# Designing a minibinder for GrlR

The target is GrlR, a bacterial negative regulator of the type III secretion system.

Target sequence: MEAMYGLEFVSNTSDGGYGVVVMETGRVFGGDSSFVYIGSYKVENDIVKAEVKCTNDRGFLQSIFGDMKEFNIKLEGRPQRNEFVLQGHVVENPQMKIGVKFTRRAELP

Starting binder: MPNVKILNAEILSEAQLRKAERVLREELGLSDEARITVDFGARRLEKNVGLARVEVEKPDGRRYEGSAIYDVDEDDDSEDGLEIYPSPLRRLN

Backbone model:
Amino acid sequence: MEAMYGLEFVSNTSDGGYGVVVMETGRVFGGDSSFVYIGSYKVENDIVKAEVKCTNDRGFLQSIFGDMKEFNIKLEGRPQRNEFVLQGHVVENPQMKIGVKFTRRAELP
Amino acid sequence: MPNVKILNAEILSEAQLRKAERVLREELGLSDEARITVDFGARRLEKNVGLARVEVEKPDGRRYEGSAIYDVDEDDDSEDGLEIYPSPLRRLN
Repeated sequence: MEAMYGLEFVSNTSDGGYGVVVMETGRVFGGDSSFVYIGSYKVENDIVKAEVKCTNDRGFLQSIFGDMKEFNIKLEGRPQRNEFVLQGHVVENPQMKIGVKFTRRAELP
Repeated sequence: MPNVKILNAEILSEAQLRKAERVLREELGLSDEARITVDFGARRLEKNVGLARVEVEKPDGRRYEGSAIYDVDEDDDSEDGLEIYPSPLRRLN
């Protein structure tokens, strides 16, 4: 699992998007144009489970106008070496469903 | 049947197509008189998982759009093999 991944994600509440993460030693770090991702993952019985905090970090000036968004996502699914999909939801509003396709882009040093 | 049009749904069984309509009508509060178009091919993450586009026209002529995230279990042709979760609708006209 340890690598840098490109992300393609969809949601029943938005048009989706693209991002990047590094997964290493049970930790998740990454982001997209709007959010920073910080979290963790575990792999048990061929299932990966991840919990990721997403924080809107659009630069200091935008934050001082009170546009601070933060939410947590739980994801799970069966990993594969090159491409796999995890599915889950926003913890704060479980009706907000999310699907995320992971594509291996680079090995870690 | 007469007020639903489902596109690009080759991966769904007949039971799953009926579940998709039922869930969309129940979750979105739509009567049988509303016309629903669902396109399962709008954005796929893989062959059995993706985001369907949903369009609704009510009898009064108001039109709406939305989406639904879906997941199909390839090994289960029953209703339980389909998970589908619609978005809130947005009015177009």

However plausible they seem, all structures and binding effects here are computed, not measured.

## Across the binder's strands

Can the Leu45Glu + Glu46Arg + Ser67Leu variant out-bind the starting design? No, it is predicted to fall short, and it finds no reliable pose. The binder's Leu45, on strand 3, normally rests against target Glu8, Val10, Val85 and Gly99 through Lys101. Glutamate would put a charge on this largely nonpolar patch, a likely cost, though the other edits may contribute.

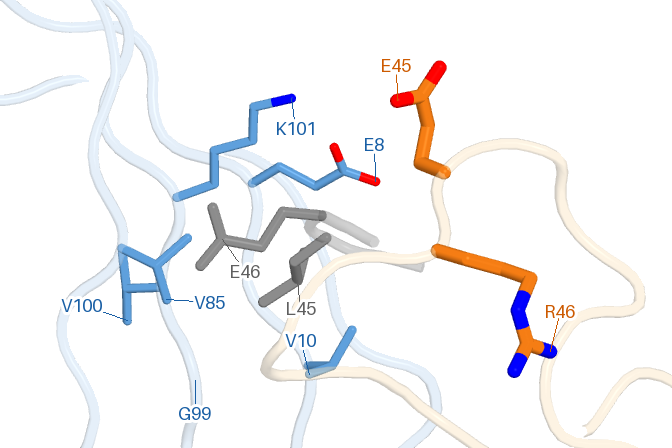
Leu45Glu and Glu46Arg, overlaid on the earlier pose near target Glu8, Val10 and Val85, with old side chains gray, new ones orange and target residues blue. Throughout, dashed lines are the polar contacts of just the one model drawn; the description keeps to bonds found in a majority of the models.

Would Ile69Leu + Asp71Ser + Tyr85Trp likely compromise the binder's hold? Unlikely; the hold would probably tighten. On strand 5, Leu69 keeps target Asn12, Lys97 and Ile98 while releasing Val10, and Ser71 hydrogen-bonds to target Gln87, which aspartate only leaned on. On strand 6, the larger Trp85 covers target Asn12 as well as Lys97. The edits share the credit, and this variant becomes the incumbent, the design on which further trials build.

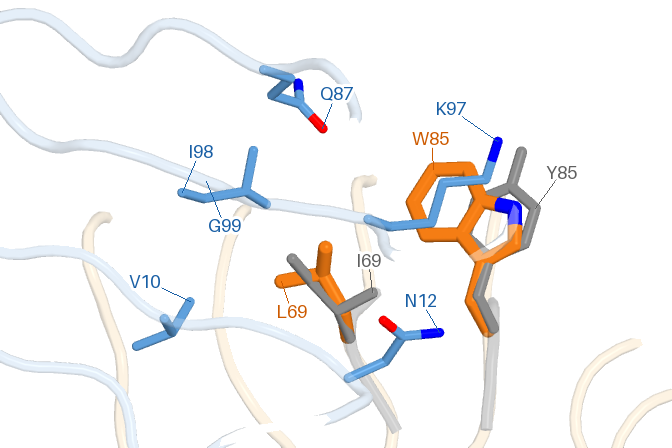
Ile69Leu and Tyr85Trp beside target Val10, Asn12, Lys97 and Ile98.

Does Leu51Gln + Lys58Glu hurt binding? No, it is predicted to help. Gln51, on strand 4, still lies against target Val10, and its amide adds hydrogen bonds to the backbone of Ser11 and Ser14. These bonds plausibly explain the gain, since position 58 makes no lasting contact before or after, but neither edit is tested alone. Both are carried forward.

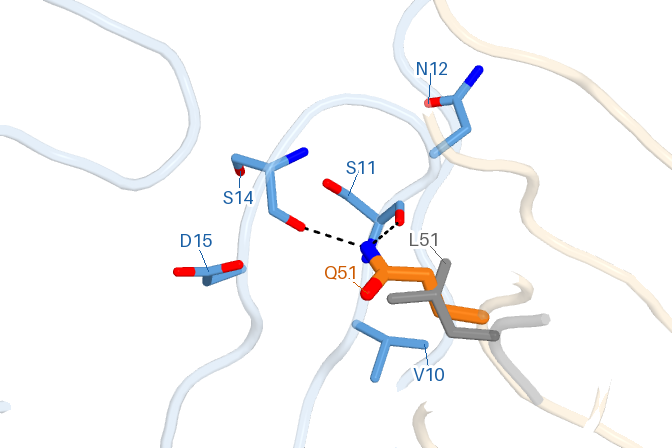
Leu51Gln beside target Val10, Ser11 and Ser14.

Does Arg43Lys + Gln51Met favour binding or disfavour it? The prediction disfavours it. Arg43, on strand 3, forms a salt bridge with target Glu8, hydrogen-bonds to Tyr18 and touches Val10 and Gly16. Lysine keeps only Val10, as does methionine, which lacks glutamine's amide. Binder Pro86 also loses its backbone bond to target Asn12, so weakened polar anchoring is a reasonable explanation.

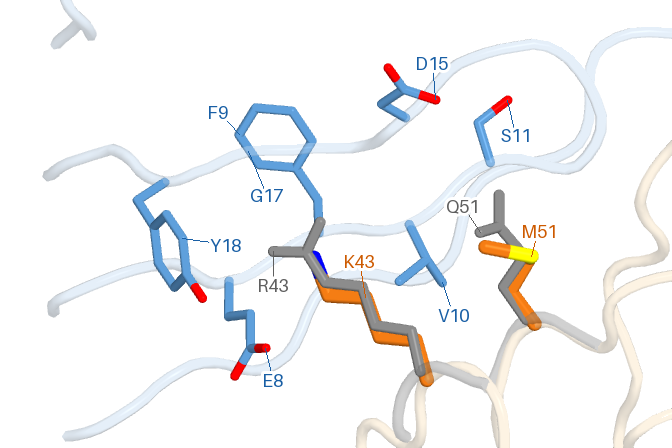
Arg43Lys and Gln51Met near target Glu8, Val10, Ser11 and Tyr18.

Can Arg43Lys + Leu45Tyr + Leu69Gln out-bind the incumbent? No, it falls far short in the model, with no dependable pose. Besides removing arginine, it puts a bulky ring where Leu45 fits over target Val10 and Val85, and a polar amide where Leu69 meets target Ile98. Any of these could be responsible.

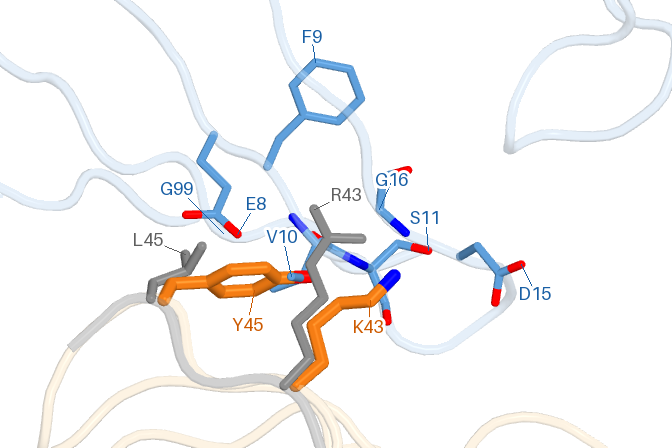
Leu45Tyr and Arg43Lys, overlaid on the earlier pose near target Glu8, Val10 and Gly99.

Would Gln51Ser + Trp85Ile likely loosen the hold? Yes, probably severely, and the pose becomes uncertain. Serine may be too short to reach the target backbone at Ser11 and Ser14, while isoleucine offers target Lys97 less surface than tryptophan does.

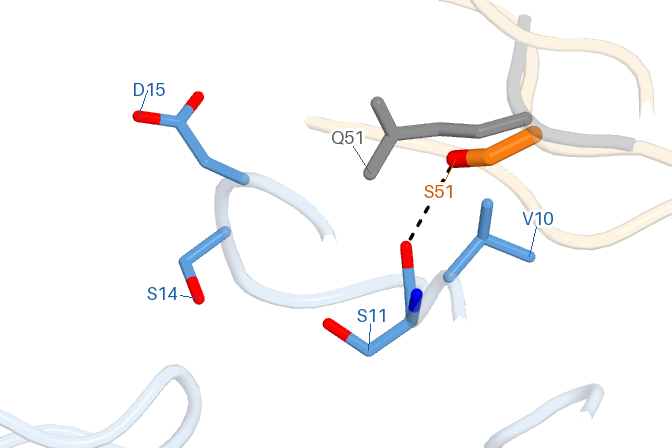
Gln51Ser beside target Val10, Ser11 and Ser14.

Does Gly50Arg + Leu69His hurt binding? Yes, badly, according to the prediction, which settles on no trustworthy pose. Gly50, on strand 4, only grazes target Val10, and arginine may crowd that spot. Histidine also brings a polar ring to leucine's seat against target Lys97 and Ile98.

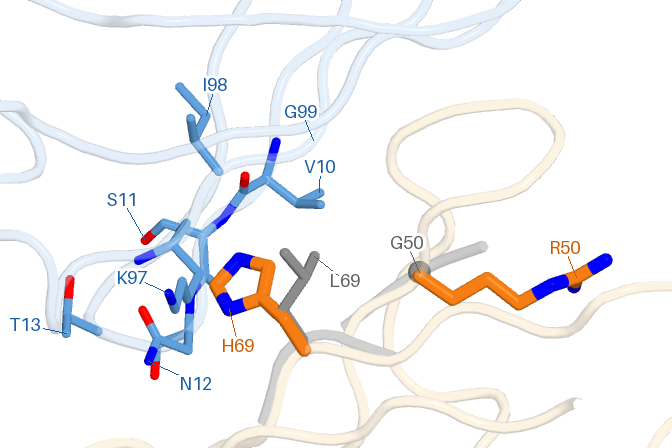
Leu69His and Gly50Arg, overlaid on the earlier pose near target Val10, Lys97 and Ile98.

## Beside the target's Asn12 loop

Does Ala68Arg favour binding or disfavour it? It is predicted to disfavour it strongly. Either residue at this strand 5 position merely brushes target Asn12, and binder Trp85 even regains contact with that asparagine. The contacts do not explain the loss.

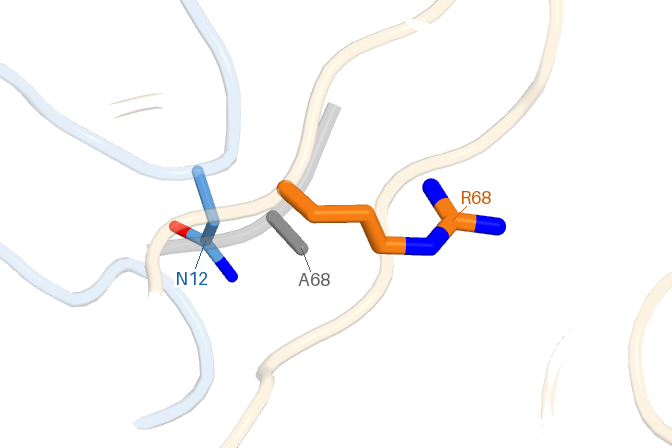
Ala68Arg beside target Asn12.

Can Val49Ala + Ser67Ala + Ala68Tyr beat the incumbent? No, its computed binding is far weaker, and its placement is unresolved. The edits trim the valine that rests on target Val85 and remove the serine hydroxyl that bonds to the backbone of target Asn12. They also enlarge position 68, so no single cause stands out.

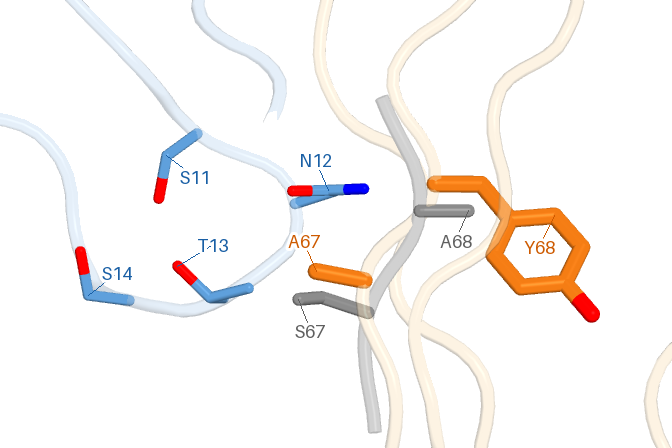
Ser67Ala and Ala68Tyr near target Ser11, Asn12 and Thr13.

Would Arg44His + Ser87Asn likely compromise the hold? Yes, the hold would probably weaken. Position 44 hardly meets target Glu8 either way. In the binder's loop, Asn87 touches target Asn12 as well as the Thr13 that serine touched, but neighbouring Pro86 loses its backbone bond to Asn12. The extra packing may not repay that loss.

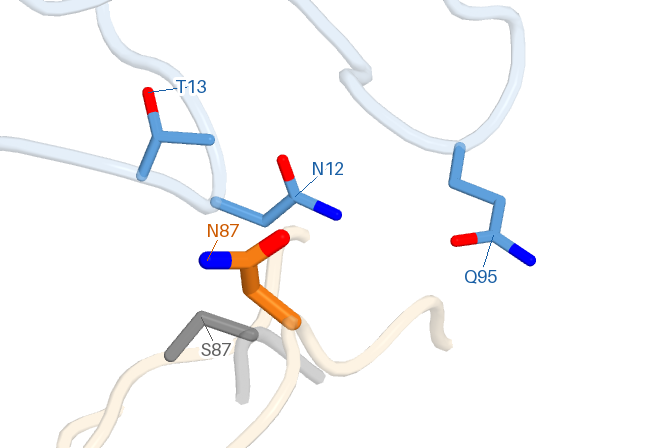
Ser87Asn near target Asn12, Thr13 and Gln95.

## Around target Glu8, Val10 and Ile98

Does Arg43His hurt binding? No, predicted binding is essentially unchanged, and the incumbent keeps arginine. Histidine gives up target Gly16 and Tyr18, but stays on Val10 and replaces the salt bridge to Glu8 with a hydrogen bond. This suggests that a polar link to Glu8 matters more than a full positive charge.

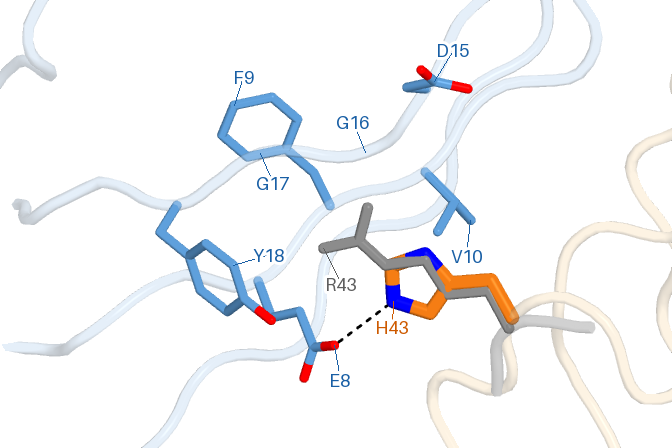
Arg43His beside target Glu8, Val10, Gly16 and Tyr18.

Does Leu69Lys favour binding or disfavour it? The model strongly disfavours it and yields no convincing pose. Leucine nestles among target Asn12, Lys97 and Ile98, where lysine would bring a positive charge close to another lysine. This lone edit points to a preference for a nonpolar side chain, consistent with the glutamine and histidine variants.

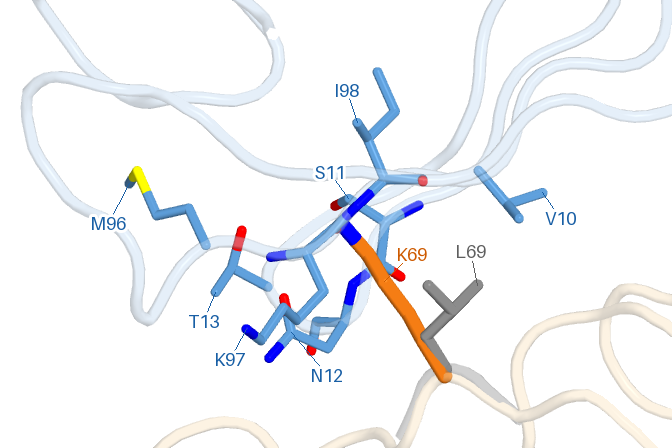
Leu69Lys, overlaid on the earlier pose near target Asn12, Lys97 and Ile98.

Can Leu45Tyr + Leu69Ala out-bind the incumbent? No, it is expected to bind far less well, and no firm pose emerges. Tyrosine may be too large for the patch by target Val85 and Val100, and alanine too small to cover Ile98. Their separate costs are unknown.

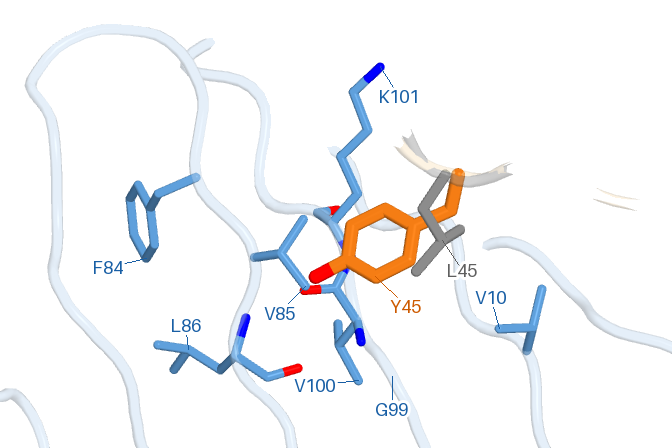
Leu45Tyr, overlaid on the earlier pose near target Val10, Val85 and Val100.

Would Arg43Gln + Arg44Tyr likely weaken the hold? Yes, it probably would. Gln43 retains target Val10 but loses Glu8, Gly16 and Tyr18, while Tyr44, like the arginine before it, only skims Glu8. As in the lysine variant, the missing bond from position 43 to Glu8 is a plausible cause.

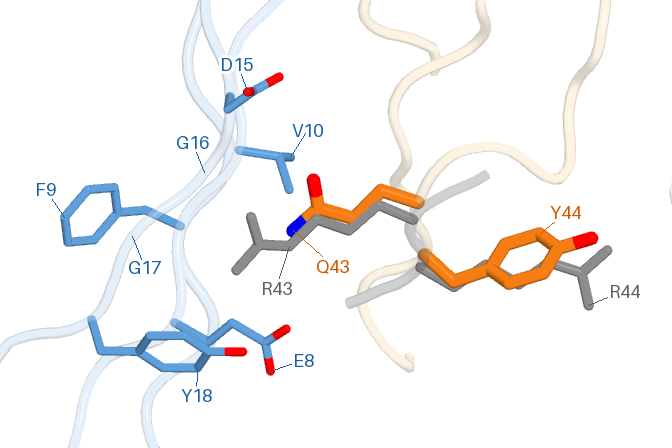
Arg43Gln and Arg44Tyr near target Glu8, Val10 and Tyr18.

## The edges, at target Thr13 and Val85

Does Ala68Ile + Ser87Lys hurt binding? Yes, the predicted damage is large, and the pose is left in doubt. The edits enlarge small binder residues that sit by target Asn12 and Thr13. Every larger residue tried at position 68 accompanies a steep loss, hinting at little tolerance for bulk, although Lys87 may contribute here.

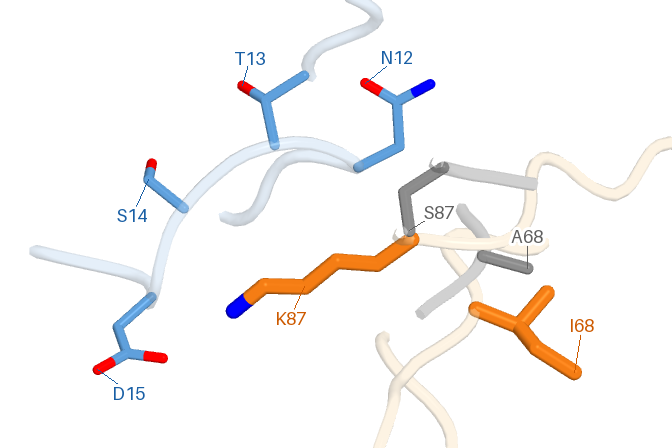
Ser87Lys and Ala68Ile beside target Asn12, Thr13 and Ser14.

Does Glu46Asp favour binding or disfavour it? It is predicted to favour it strongly, and this variant becomes the incumbent. Both acids rest against target Val85 from the binder's strand 3, so the contacts leave the gain unexplained. Aspartate keeps the charge on a shorter, less flexible side chain, which might settle more easily.

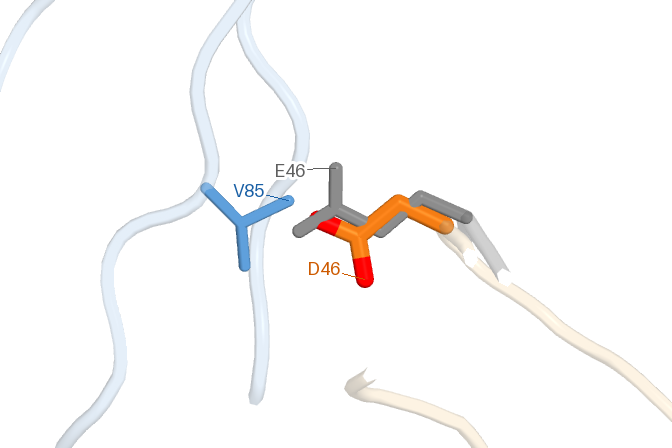
Glu46Asp beside target Val85.

Can Leu17Lys + Ser67Tyr out-bind the incumbent? No, the two tie in the prediction, and neither edit is kept. Position 17, in the binder's first helix, has no persistent target contact. Tyr67 trades serine's bond to the target Asn12 backbone for packing along Asn12, Thr13 and Ser14 and a hydrogen bond to Asp15. Binder Trp85 and Ser87 also gain bonds to Asn12, yet the richer contacts bring no clear advantage.

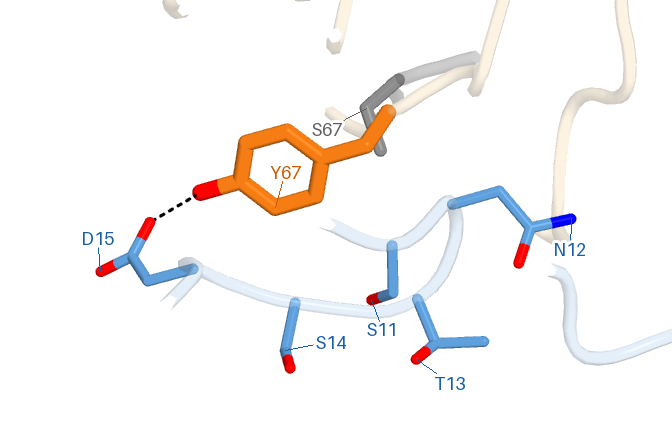
Ser67Tyr beside target Asn12, Thr13, Ser14 and Asp15.

Would Gly50Ala likely compromise the hold? Unlikely; it probably stays about the same, and the incumbent stands. Glycine's faint touch on target Val10 disappears, as does the bond from binder Ser71 to target Gln87, suggesting that neither is critical.

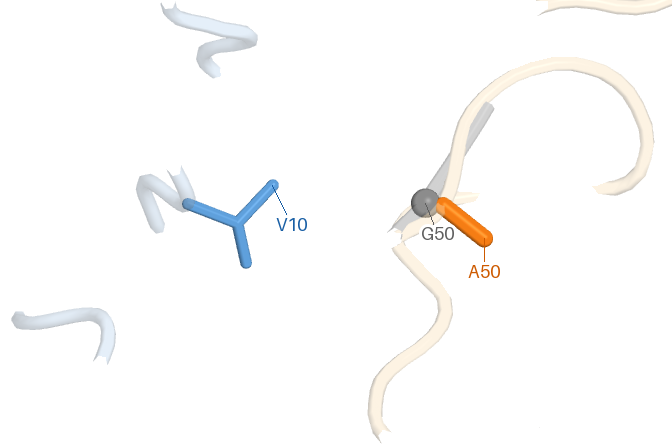
Gly50Ala near target Val10.

## What GrlR wants from a binder

The best design carries Glu46Asp + Leu51Gln + Lys58Glu + Ile69Leu + Asp71Ser + Tyr85Trp. It has a confidently modelled interface and is predicted to bind far better than the starting design.

Final binder: MPNVKILNAEILSEAQLRKAERVLREELGLSDEARITVDFGARRLDKNVGQARVEVEEPDGRRYEGSALYSVDEDDDSEDGLEIWPSPLRRLN

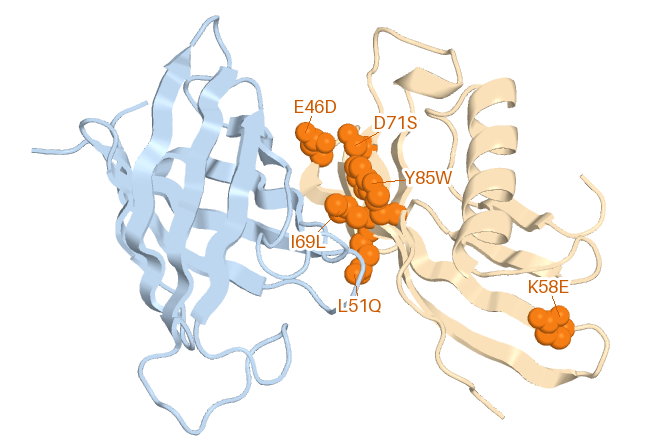
The whole final complex, with the target pale blue, the binder pale orange and side chains that differ from the start as orange spheres.

The predictions favour medium-sized nonpolar anchors: binder Leu45 over target Val10, Val85 and Val100, with a backbone bond to Lys101, and binder Leu69 against target Lys97 and Ile98. Binder Val49 adds packing on target Val85, and binder Trp85 on target Lys97.

Around these, they favour well-placed polar groups. Binder position 43 suits arginine or histidine bonded to target Glu8, and binder Gln51 reaches the target backbone at Ser11 and Ser14. Binder Ser67 and Ser71 bond to target Asn12 and Gln87, though both bonds appear dispensable. Aspartate instead of glutamate at binder position 46 gives the clearest gain from a single edit.

The predictions argue most directly against lysine at binder position 69 and arginine at 68. Combined edits also caution against charge or bulk at 45, polar or tiny residues at 69, other large residues at 68, larger residues at 87, and losing the hydrogen bonds from 43 and 51.